Researcher: Which surface of the target, a bacterial transcriptional regulatory protein, does this antibody Fv cover?

Target sequence: MEPMNRKIAARCLAELGNLTRLDIYRLLVRAGPPGLSITDIQTRLDVPASTLAFHLRGLVTAGLVAQEKNGRTVICRARYDRMDGVIAFLREHCCEGFASDAPAAATRRAS

Starting Fv: VH: QITLKESGPTLVKPTQTLTLTCTVSGFPDESAFDHWIRQPPGKALEWLGVIINGGATDYNAAFMSRLTITKDNSKNQVVLTMNNMDPVDTATYYCARDSGGSHALAYWGQGTLVTVSS VL: DIQMTQSPSSLSASVGDRVTITCKASQDIALFLAWYQQKPGKAPKLLIYDADTRATGVPDRFSGSGYGTDFTFTISSLQPEDIATYFCQQYDDLPFTFGQGTKLEIK

Predicted complex (target, then binder):
Amino acid sequence: MEPMNRKIAARCLAELGNLTRLDIYRLLVRAGPPGLSITDIQTRLDVPASTLAFHLRGLVTAGLVAQEKNGRTVICRARYDRMDGVIAFLREHCCEGFASDAPAAATRRAS
Amino acid sequence: QITLKESGPTLVKPTQTLTLTCTVSGFPDESAFDHWIRQPPGKALEWLGVIINGGATDYNAAFMSRLTITKDNSKNQVVLTMNNMDPVDTATYYCARDSGGSHALAYWGQGTLVTVSS
Amino acid sequence: DIQMTQSPSSLSASVGDRVTITCKASQDIALFLAWYQQKPGKAPKLLIYDADTRATGVPDRFSGSGYGTDFTFTISSLQPEDIATYFCQQYDDLPFTFGQGTKLEIK
Repeated sequence: MEPMNRKIAARCLAELGNLTRLDIYRLLVRAGPPGLSITDIQTRLDVPASTLAFHLRGLVTAGLVAQEKNGRTVICRARYDRMDGVIAFLREHCCEGFASDAPAAATRRAS
Repeated sequence: QITLKESGPTLVKPTQTLTLTCTVSGFPDESAFDHWIRQPPGKALEWLGVIINGGATDYNAAFMSRLTITKDNSKNQVVLTMNNMDPVDTATYYCARDSGGSHALAYWGQGTLVTVSS
Repeated sequence: DIQMTQSPSSLSASVGDRVTITCKASQDIALFLAWYQQKPGKAPKLLIYDADTRATGVPDRFSGSGYGTDFTFTISSLQPEDIATYFCQQYDDLPFTFGQGTKLEIK
């Protein structure tokens, strides 16, 4: 998984901006570490299997969901480390302010 | 190296059933999705449907009453069946596959023109 | 279904010109947009995906930008081999939907 940057953060947020993908992700967060099988997700969300597969692959590609094959079953889990990375990226430099803004702001007003 | 090729009839009479076969060459990709798309002469592309390795399908609502997509993984073939053909269904038919990570259509067959006329 | 509206429908330009084509989605599709090139009698070729990412082997003169509903495709310096129809496609949801295309010709 690549280090967090603005492009990866934007991709993660874009994936979760779709209602179906958001519902999948939130369901997996609720399930916690045991995760859910693809059949469990399909049943709980009442969506066609191909629709679920389409949206799940978006989430997996973004690194928001991990899949583990266990025999004939695929278990899906939310990747909290990826989401934590997105949140940390958004909060980076929180509350530092812009020490140089006072001189720059005065200059912009004089223009 | 993945290649796709459509095969089947190029002329179909109204009311007949069209069957097209897409043969996929190269390494299997269990995560890839296979699509059928058509392009009427001089018009925009129209997505017909998709099939995944497990055989699950999704169809464009405009065509779903007459459309069936099946997949034979042992033959690496994806088959489109479209019932009750009409002259307005005259188009070039393509199969396409995504790259396995993105849903963008990275691989396209050459296409086959299907003409529907008496 | 998500409607994709593309403009212009046709365009004439000289070699070396900067060419710009736009695509508008009927709803927010974030970055889930691709651009294709289609030459007469040939299958489409993927040029740009995720709004701004060039596919492997695509020359640097091709670029894309946009987010949400408004997207732009640019050829920075038109070459003779770029004669084709160009179209956008959304993949935020099924069904996939396509712009009607822009036919590009060389003056």

Modeller: Two largely helical patches. Target Lys7, Arg11 and Arg21 pair with light-chain aspartates, around a nonpolar contact at target Ala14. The other patch spans target Ser50 to Arg57, where both chains pack against target Phe54. The structures, and every judgment that a mutation strengthens, weakens or preserves binding, are computed rather than measured. Numbering is sequential along each chain, and binder residues are marked heavy or light. The baseline is the best design so far.

Researcher: What does heavy S102Q + light D93L do?

Modeller: It is expected to hurt. Heavy Ser102's backbone hydrogen bond to target Arg57 disappears, and leucine cannot replace light Asp93's hydrogen bonds to target Asn18 and His55. Light Asp92 also loses its backbone bond to target Arg21. Either mutation could be responsible.

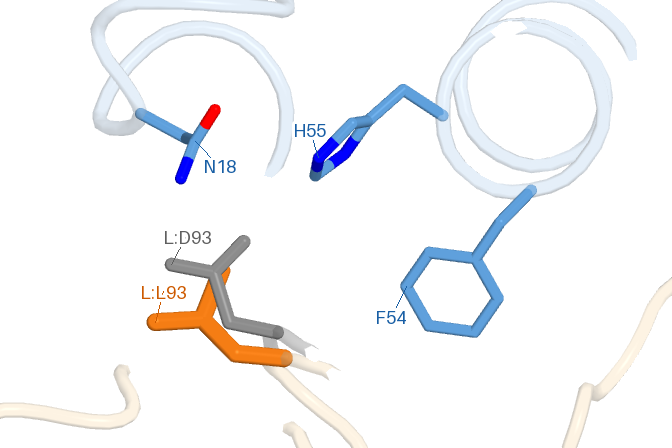
Light D93L beside target Asn18, Phe54 and His55, with the old side chain gray, the new one orange and target residues blue. Dashes in these pictures mark polar contacts in a single prediction; the description keeps to bonds found in a majority of the models.

Researcher: And heavy S31Q + light F32R?

Modeller: Predicted binding is far weaker, and no reliable pose emerges. Heavy Ser31 normally bonds to target Arg57 through its backbone, while light Phe32 lies against target Arg11, Ala14, Glu15 and Arg21. Adding an arginine near two others plausibly causes repulsion.

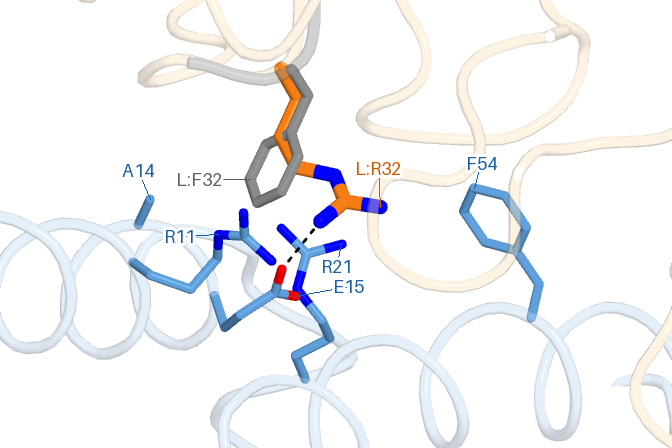
Light F32R with target Arg11, Ala14, Glu15 and Arg21.

Researcher: What about heavy F33Y+H103L + light L31M?

Modeller: Predicted affinity falls. Heavy Tyr33 bonds to the backbone of target Ala53 but stops packing against target Phe54. Heavy Leu103 keeps histidine's packing against target Phe54 and Arg57 but loses its hydrogen bonds to both. Light Met31 adds contact with target Arg11, apparently too little to compensate.

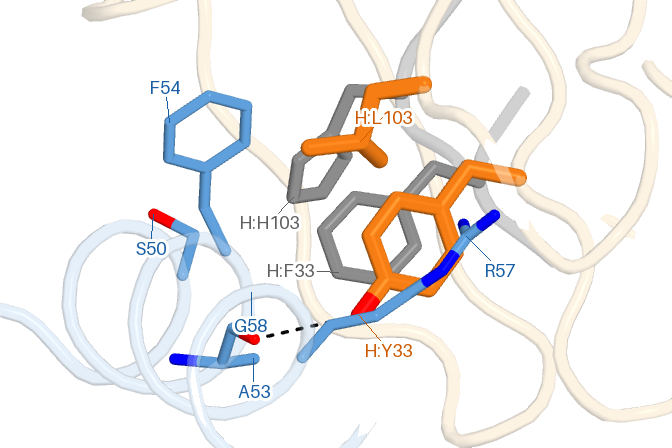
Heavy F33Y+H103L with target Ala53, Phe54 and Arg57.

Researcher: How does heavy S31G+I52M + light L94V fare?

Modeller: It is far inferior by the score. In the baseline, heavy Ser31 bonds to target Arg57, heavy Ile52 grazes target Ala53, and light Leu94 meets target Phe54. The variant cannot be placed with confidence, so its contacts offer no explanation.

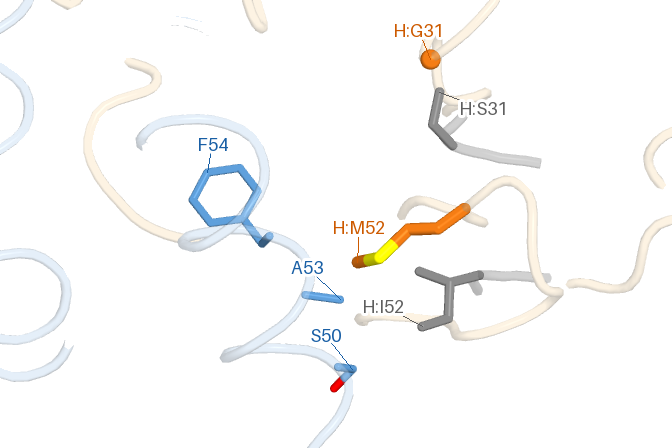
Heavy S31G+I52M with target Ser50, Ala53 and Phe54.

Researcher: And heavy N53P+G55D?

Modeller: The predicted effect is positive, and this becomes the baseline. Neither position contacts the target steadily, before or after, but neighboring heavy Ile52 now packs against target Ser50 and Ala53. Adding proline and removing glycine both restrict a backbone, so the pair may hold CDR-H2 in a more useful shape.

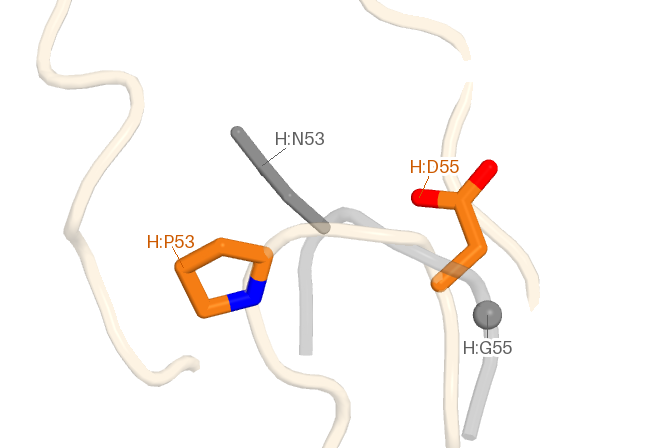
Heavy N53P+G55D, with no target residue close enough to draw.

Researcher: What happens with heavy S102T + light F32M?

Modeller: Predicted binding is weaker. Heavy Thr102, like the serine, only brushes target Arg11 and Arg57. Light Met32 keeps target Ala14 and Glu15 but loses target Arg11 and Arg21, suggesting that a broad ring covers this patch better than a flexible chain.

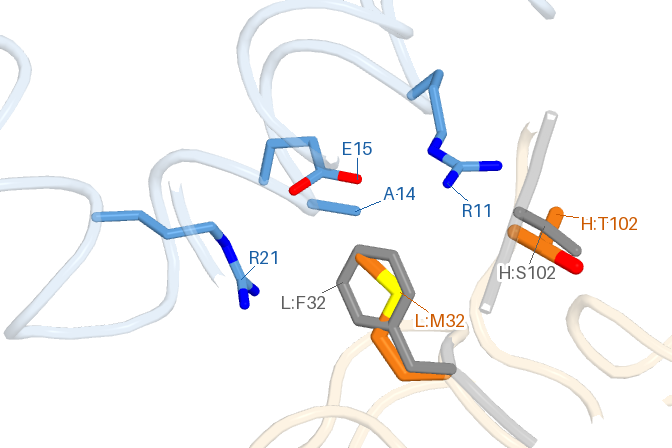
Heavy S102T + light F32M with target Arg11, Ala14, Glu15 and Arg21.

Researcher: And heavy F33Y + light F96M?

Modeller: This is expected to hurt. Light Met96 still meets target Phe54, but heavy Tyr33 again trades that contact for a bond to target Ala53's backbone. Heavy Ile52 loses target Ala53. The lost packing may outweigh the added hydrogen bonds, including heavy Asp58's to target Ser50 and Thr51.

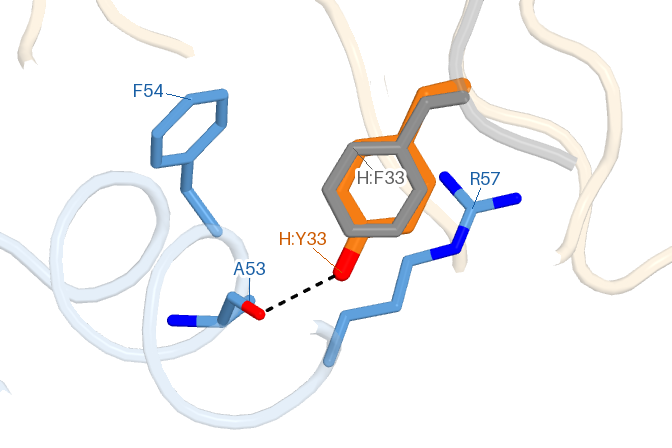
Heavy F33Y with target Ala53, Phe54 and Arg57.

Researcher: What about heavy I52M+A56I?

Modeller: Predicted affinity rises sharply, and both mutations are carried forward. Heavy Met52 keeps target Ser50 and Ala53 and also reaches target Phe54. Heavy Ile56 packs against target Ala49, Ser50 and Ala53, where alanine hardly made contact. Longer or bulkier nonpolar side chains probably fill space over these small residues, outweighing losses such as heavy Thr57's backbone bond to target Ser50.

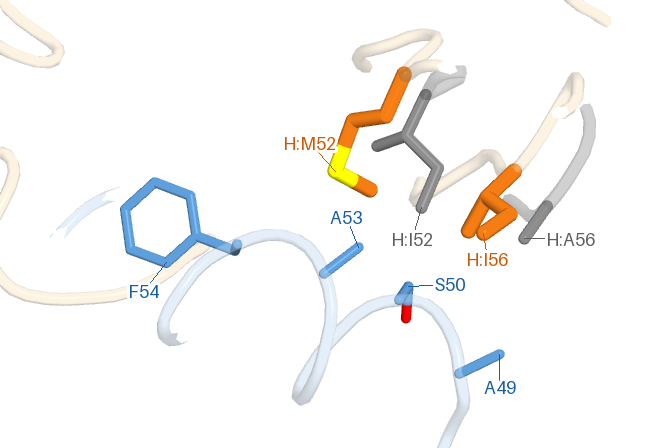
Heavy I52M+A56I with target Ala49, Ser50, Ala53 and Phe54.

Researcher: How about heavy I56A + light F32H?

Modeller: The predicted effect is strongly negative. Heavy Ala56 gives up isoleucine's packing and just grazes target Ser50. Light His32 gains a hydrogen bond to target Glu15 but loses target Arg21. New polar contacts, here and in CDR-H3, again seem a poor exchange for packing.

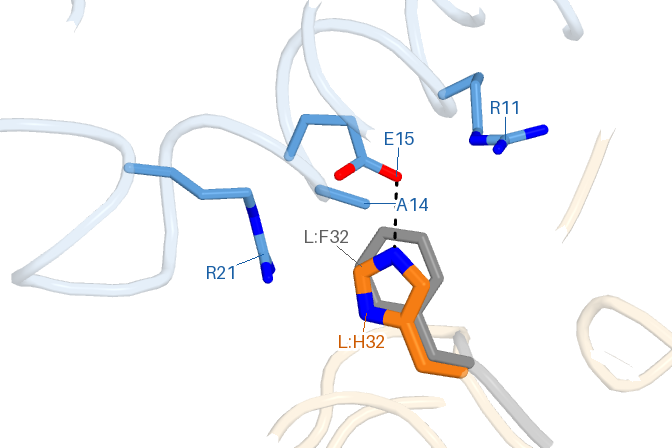
Light F32H with target Arg11, Ala14, Glu15 and Arg21.

Researcher: And heavy D98R + light D52G+D93S?

Modeller: Predicted binding is much weaker, with no dependable pose. The mutations remove the salt bridges from heavy Asp98 to target Arg57 and light Asp52 to target Lys7, and replace light Asp93, which bonds to target His55. Swapping acid for base beside an arginine probably adds repulsion.

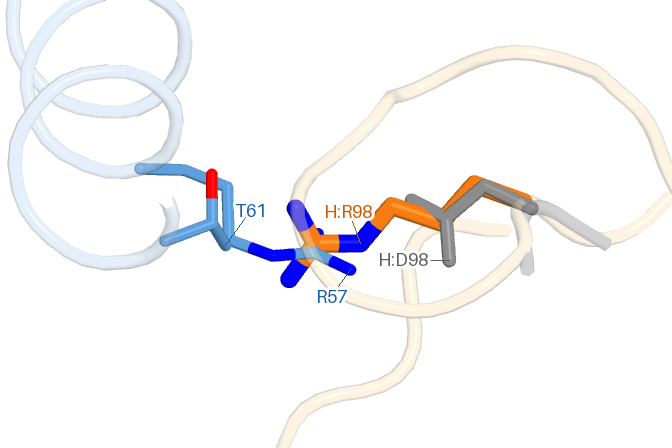
Heavy D98R, laid onto the baseline's pose, with target Arg57 and Thr61.

Researcher: What does heavy S31D+G54K + light A30G do?

Modeller: It is expected to help, and becomes the baseline. Heavy Asp31 turns a faint contact with target Arg57 into a backbone hydrogen bond. Heavy Lys54 bonds to target Arg72's backbone, where glycine had no steady partner. Light Gly30 largely releases target Ala14, perhaps making room for light Tyr67, a framework residue that now packs there. Some packing is lost elsewhere, and no single mutation can take the credit.

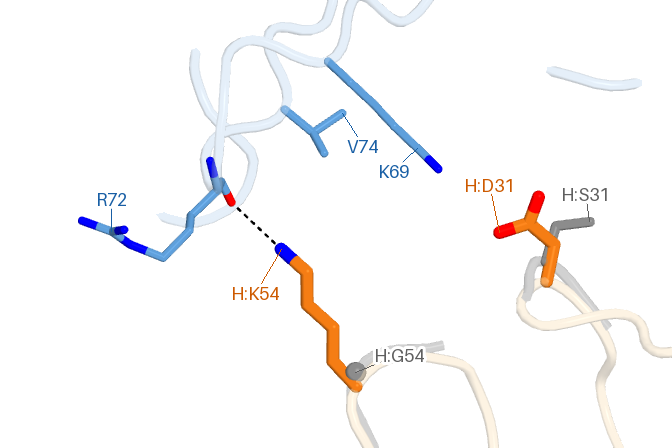
Heavy S31D+G54K with target Lys69, Arg72 and Val74.

Researcher: And heavy G101Q + light D93V?

Modeller: Predicted binding is about unchanged, so the baseline stays. Heavy Gln101 keeps the backbone bond to target Arg11. Light Val93 loses the bond to target His55, and light-chain bonds to target Lys7 and Asn18 go too, while heavy Phe33 gains target Ala53. The contacts do not explain why these losses cost so little.

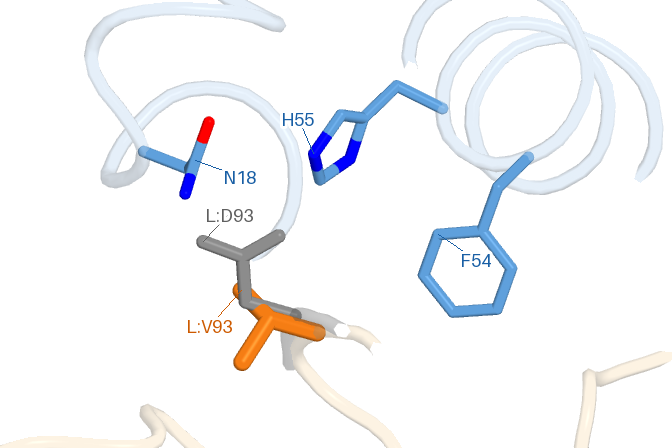
Light D93V with target Asn18, Phe54 and His55.

Researcher: What about heavy S102T + light L94V?

Modeller: Predicted affinity falls steeply. Heavy position 102 remains a marginal contact, and light Val94 still meets target Phe54, though light Asp93 stops packing against target His55. The shorter valine may fit less snugly, but the contacts hardly account for so large a drop.

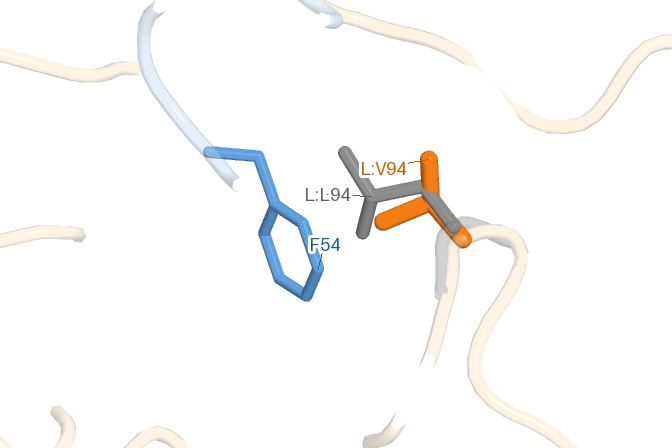
Light L94V with target Phe54.

Researcher: And heavy M52Y + light L94F?

Modeller: That variant is far inferior by the score, and its placement is uncertain. Both original residues lie against target Phe54, so two added rings may crowd it.

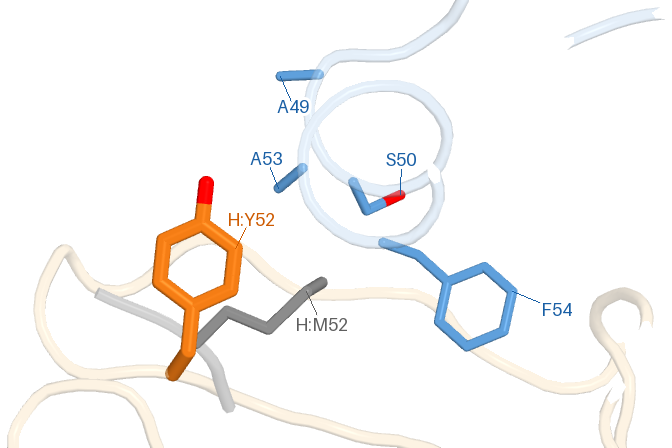
Heavy M52Y with target Ala49, Ser50, Ala53 and Phe54.

Researcher: How does heavy F33W + light L94V fare?

Modeller: It is expected to hurt badly. Heavy Trp33 adds target Ala53 and light Val94 keeps target Phe54, but heavy Met52 loses both, and heavy Lys54 loses target Arg72. Tryptophan may displace its neighbors, although light L94V also appears in two other variants with large predicted losses.

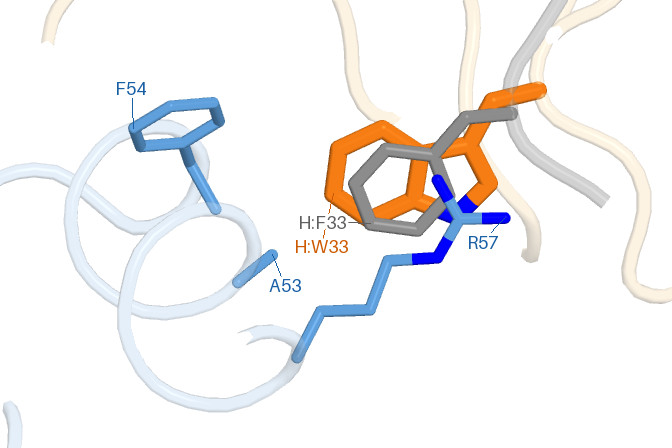
Heavy F33W with target Ala53, Phe54 and Arg57.

Researcher: And light L31Q+D92F?

Modeller: The predicted effect is strongly negative. Light Gln31 keeps target Arg11 but loses target Ala10 and Ala14, whose methyl groups likely suit leucine better. Light Phe92 retains the backbone bond to target Arg21 but forfeits the salt bridge, and merely packs against target Asn18 instead of bonding to it.

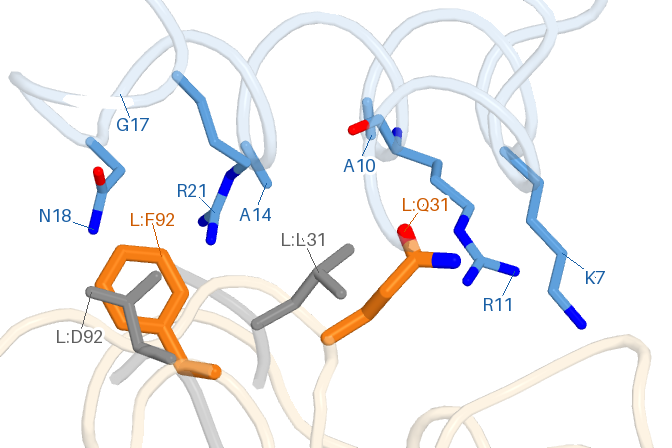
Light L31Q+D92F with target Ala10, Arg11, Ala14, Asn18 and Arg21.

Researcher: What happens with heavy I56F+T57N?

Modeller: Predicted binding is weaker. Heavy Phe56 keeps target Ala49 but loses target Ser50, which heavy position 57 only brushes either way. Bonds from heavy Lys54 to target Arg72 and heavy Gly101 to target Arg11 also vanish. The flat ring may fit this helix less well than isoleucine.

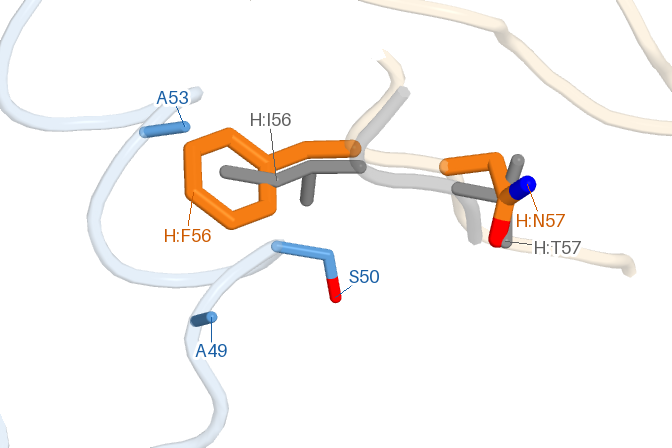
Heavy I56F+T57N with target Ala49, Ser50 and Ala53.

Researcher: Which design is best overall?

Modeller: The one carrying heavy S31D+I52M+N53P+G54K+G55D+A56I + light A30G. Its predicted binding is far stronger than the starting Fv's, and its interface is modelled with confidence.

Its sequence: VH: QITLKESGPTLVKPTQTLTLTCTVSGFPDEDAFDHWIRQPPGKALEWLGVIMPKDITDYNAAFMSRLTITKDNSKNQVVLTMNNMDPVDTATYYCARDSGGSHALAYWGQGTLVTVSS VL: DIQMTQSPSSLSASVGDRVTITCKASQDIGLFLAWYQQKPGKAPKLLIYDADTRATGVPDRFSGSGYGTDFTFTISSLQPEDIATYFCQQYDDLPFTFGQGTKLEIK

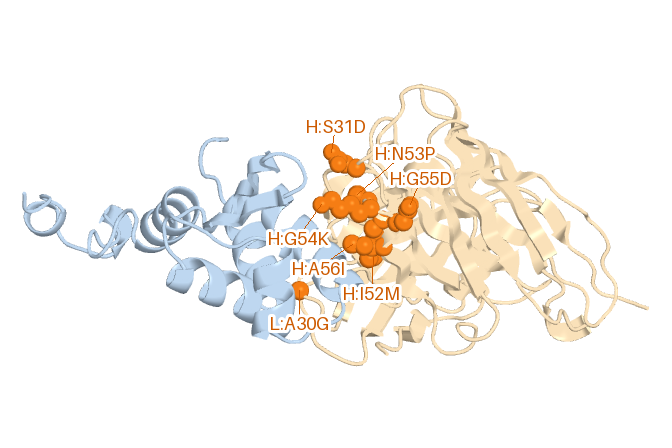
The whole final complex, with the target pale blue, the binder pale orange and side chains that differ from the start as orange spheres.

Researcher: What does this target want from a binder?

Modeller: The predictions favor close nonpolar packing around target Phe54, from heavy Phe33 and Met52 and light Leu94 and Phe96, with heavy His103 adding hydrogen bonds. In CDR-H2 they favor branched heavy Ile56 over target Ala49 and Ser50, possibly supported by heavy Pro53 and Asp55, and a long hydrogen-bond donor, heavy Lys54, toward target Arg72. Around target Ala14, they favor aliphatic light Leu31 and aromatic light Phe32.

They also favor acids facing the arginines: heavy Asp98 at target Arg57 and light Asp92 at target Arg21. Light Asp93 and the salt bridge to target Lys7 appear more negotiable.

Because the mutations come in groups, each preference is an inference. With that caution, the predictions argue against crowding target Phe54 with larger rings, shortening light Leu94 or heavy Ile56, placing positive charge beside target Arg11, Arg21 or Arg57, and giving up the packing of heavy Phe33 or light Phe32 for an extra hydrogen bond.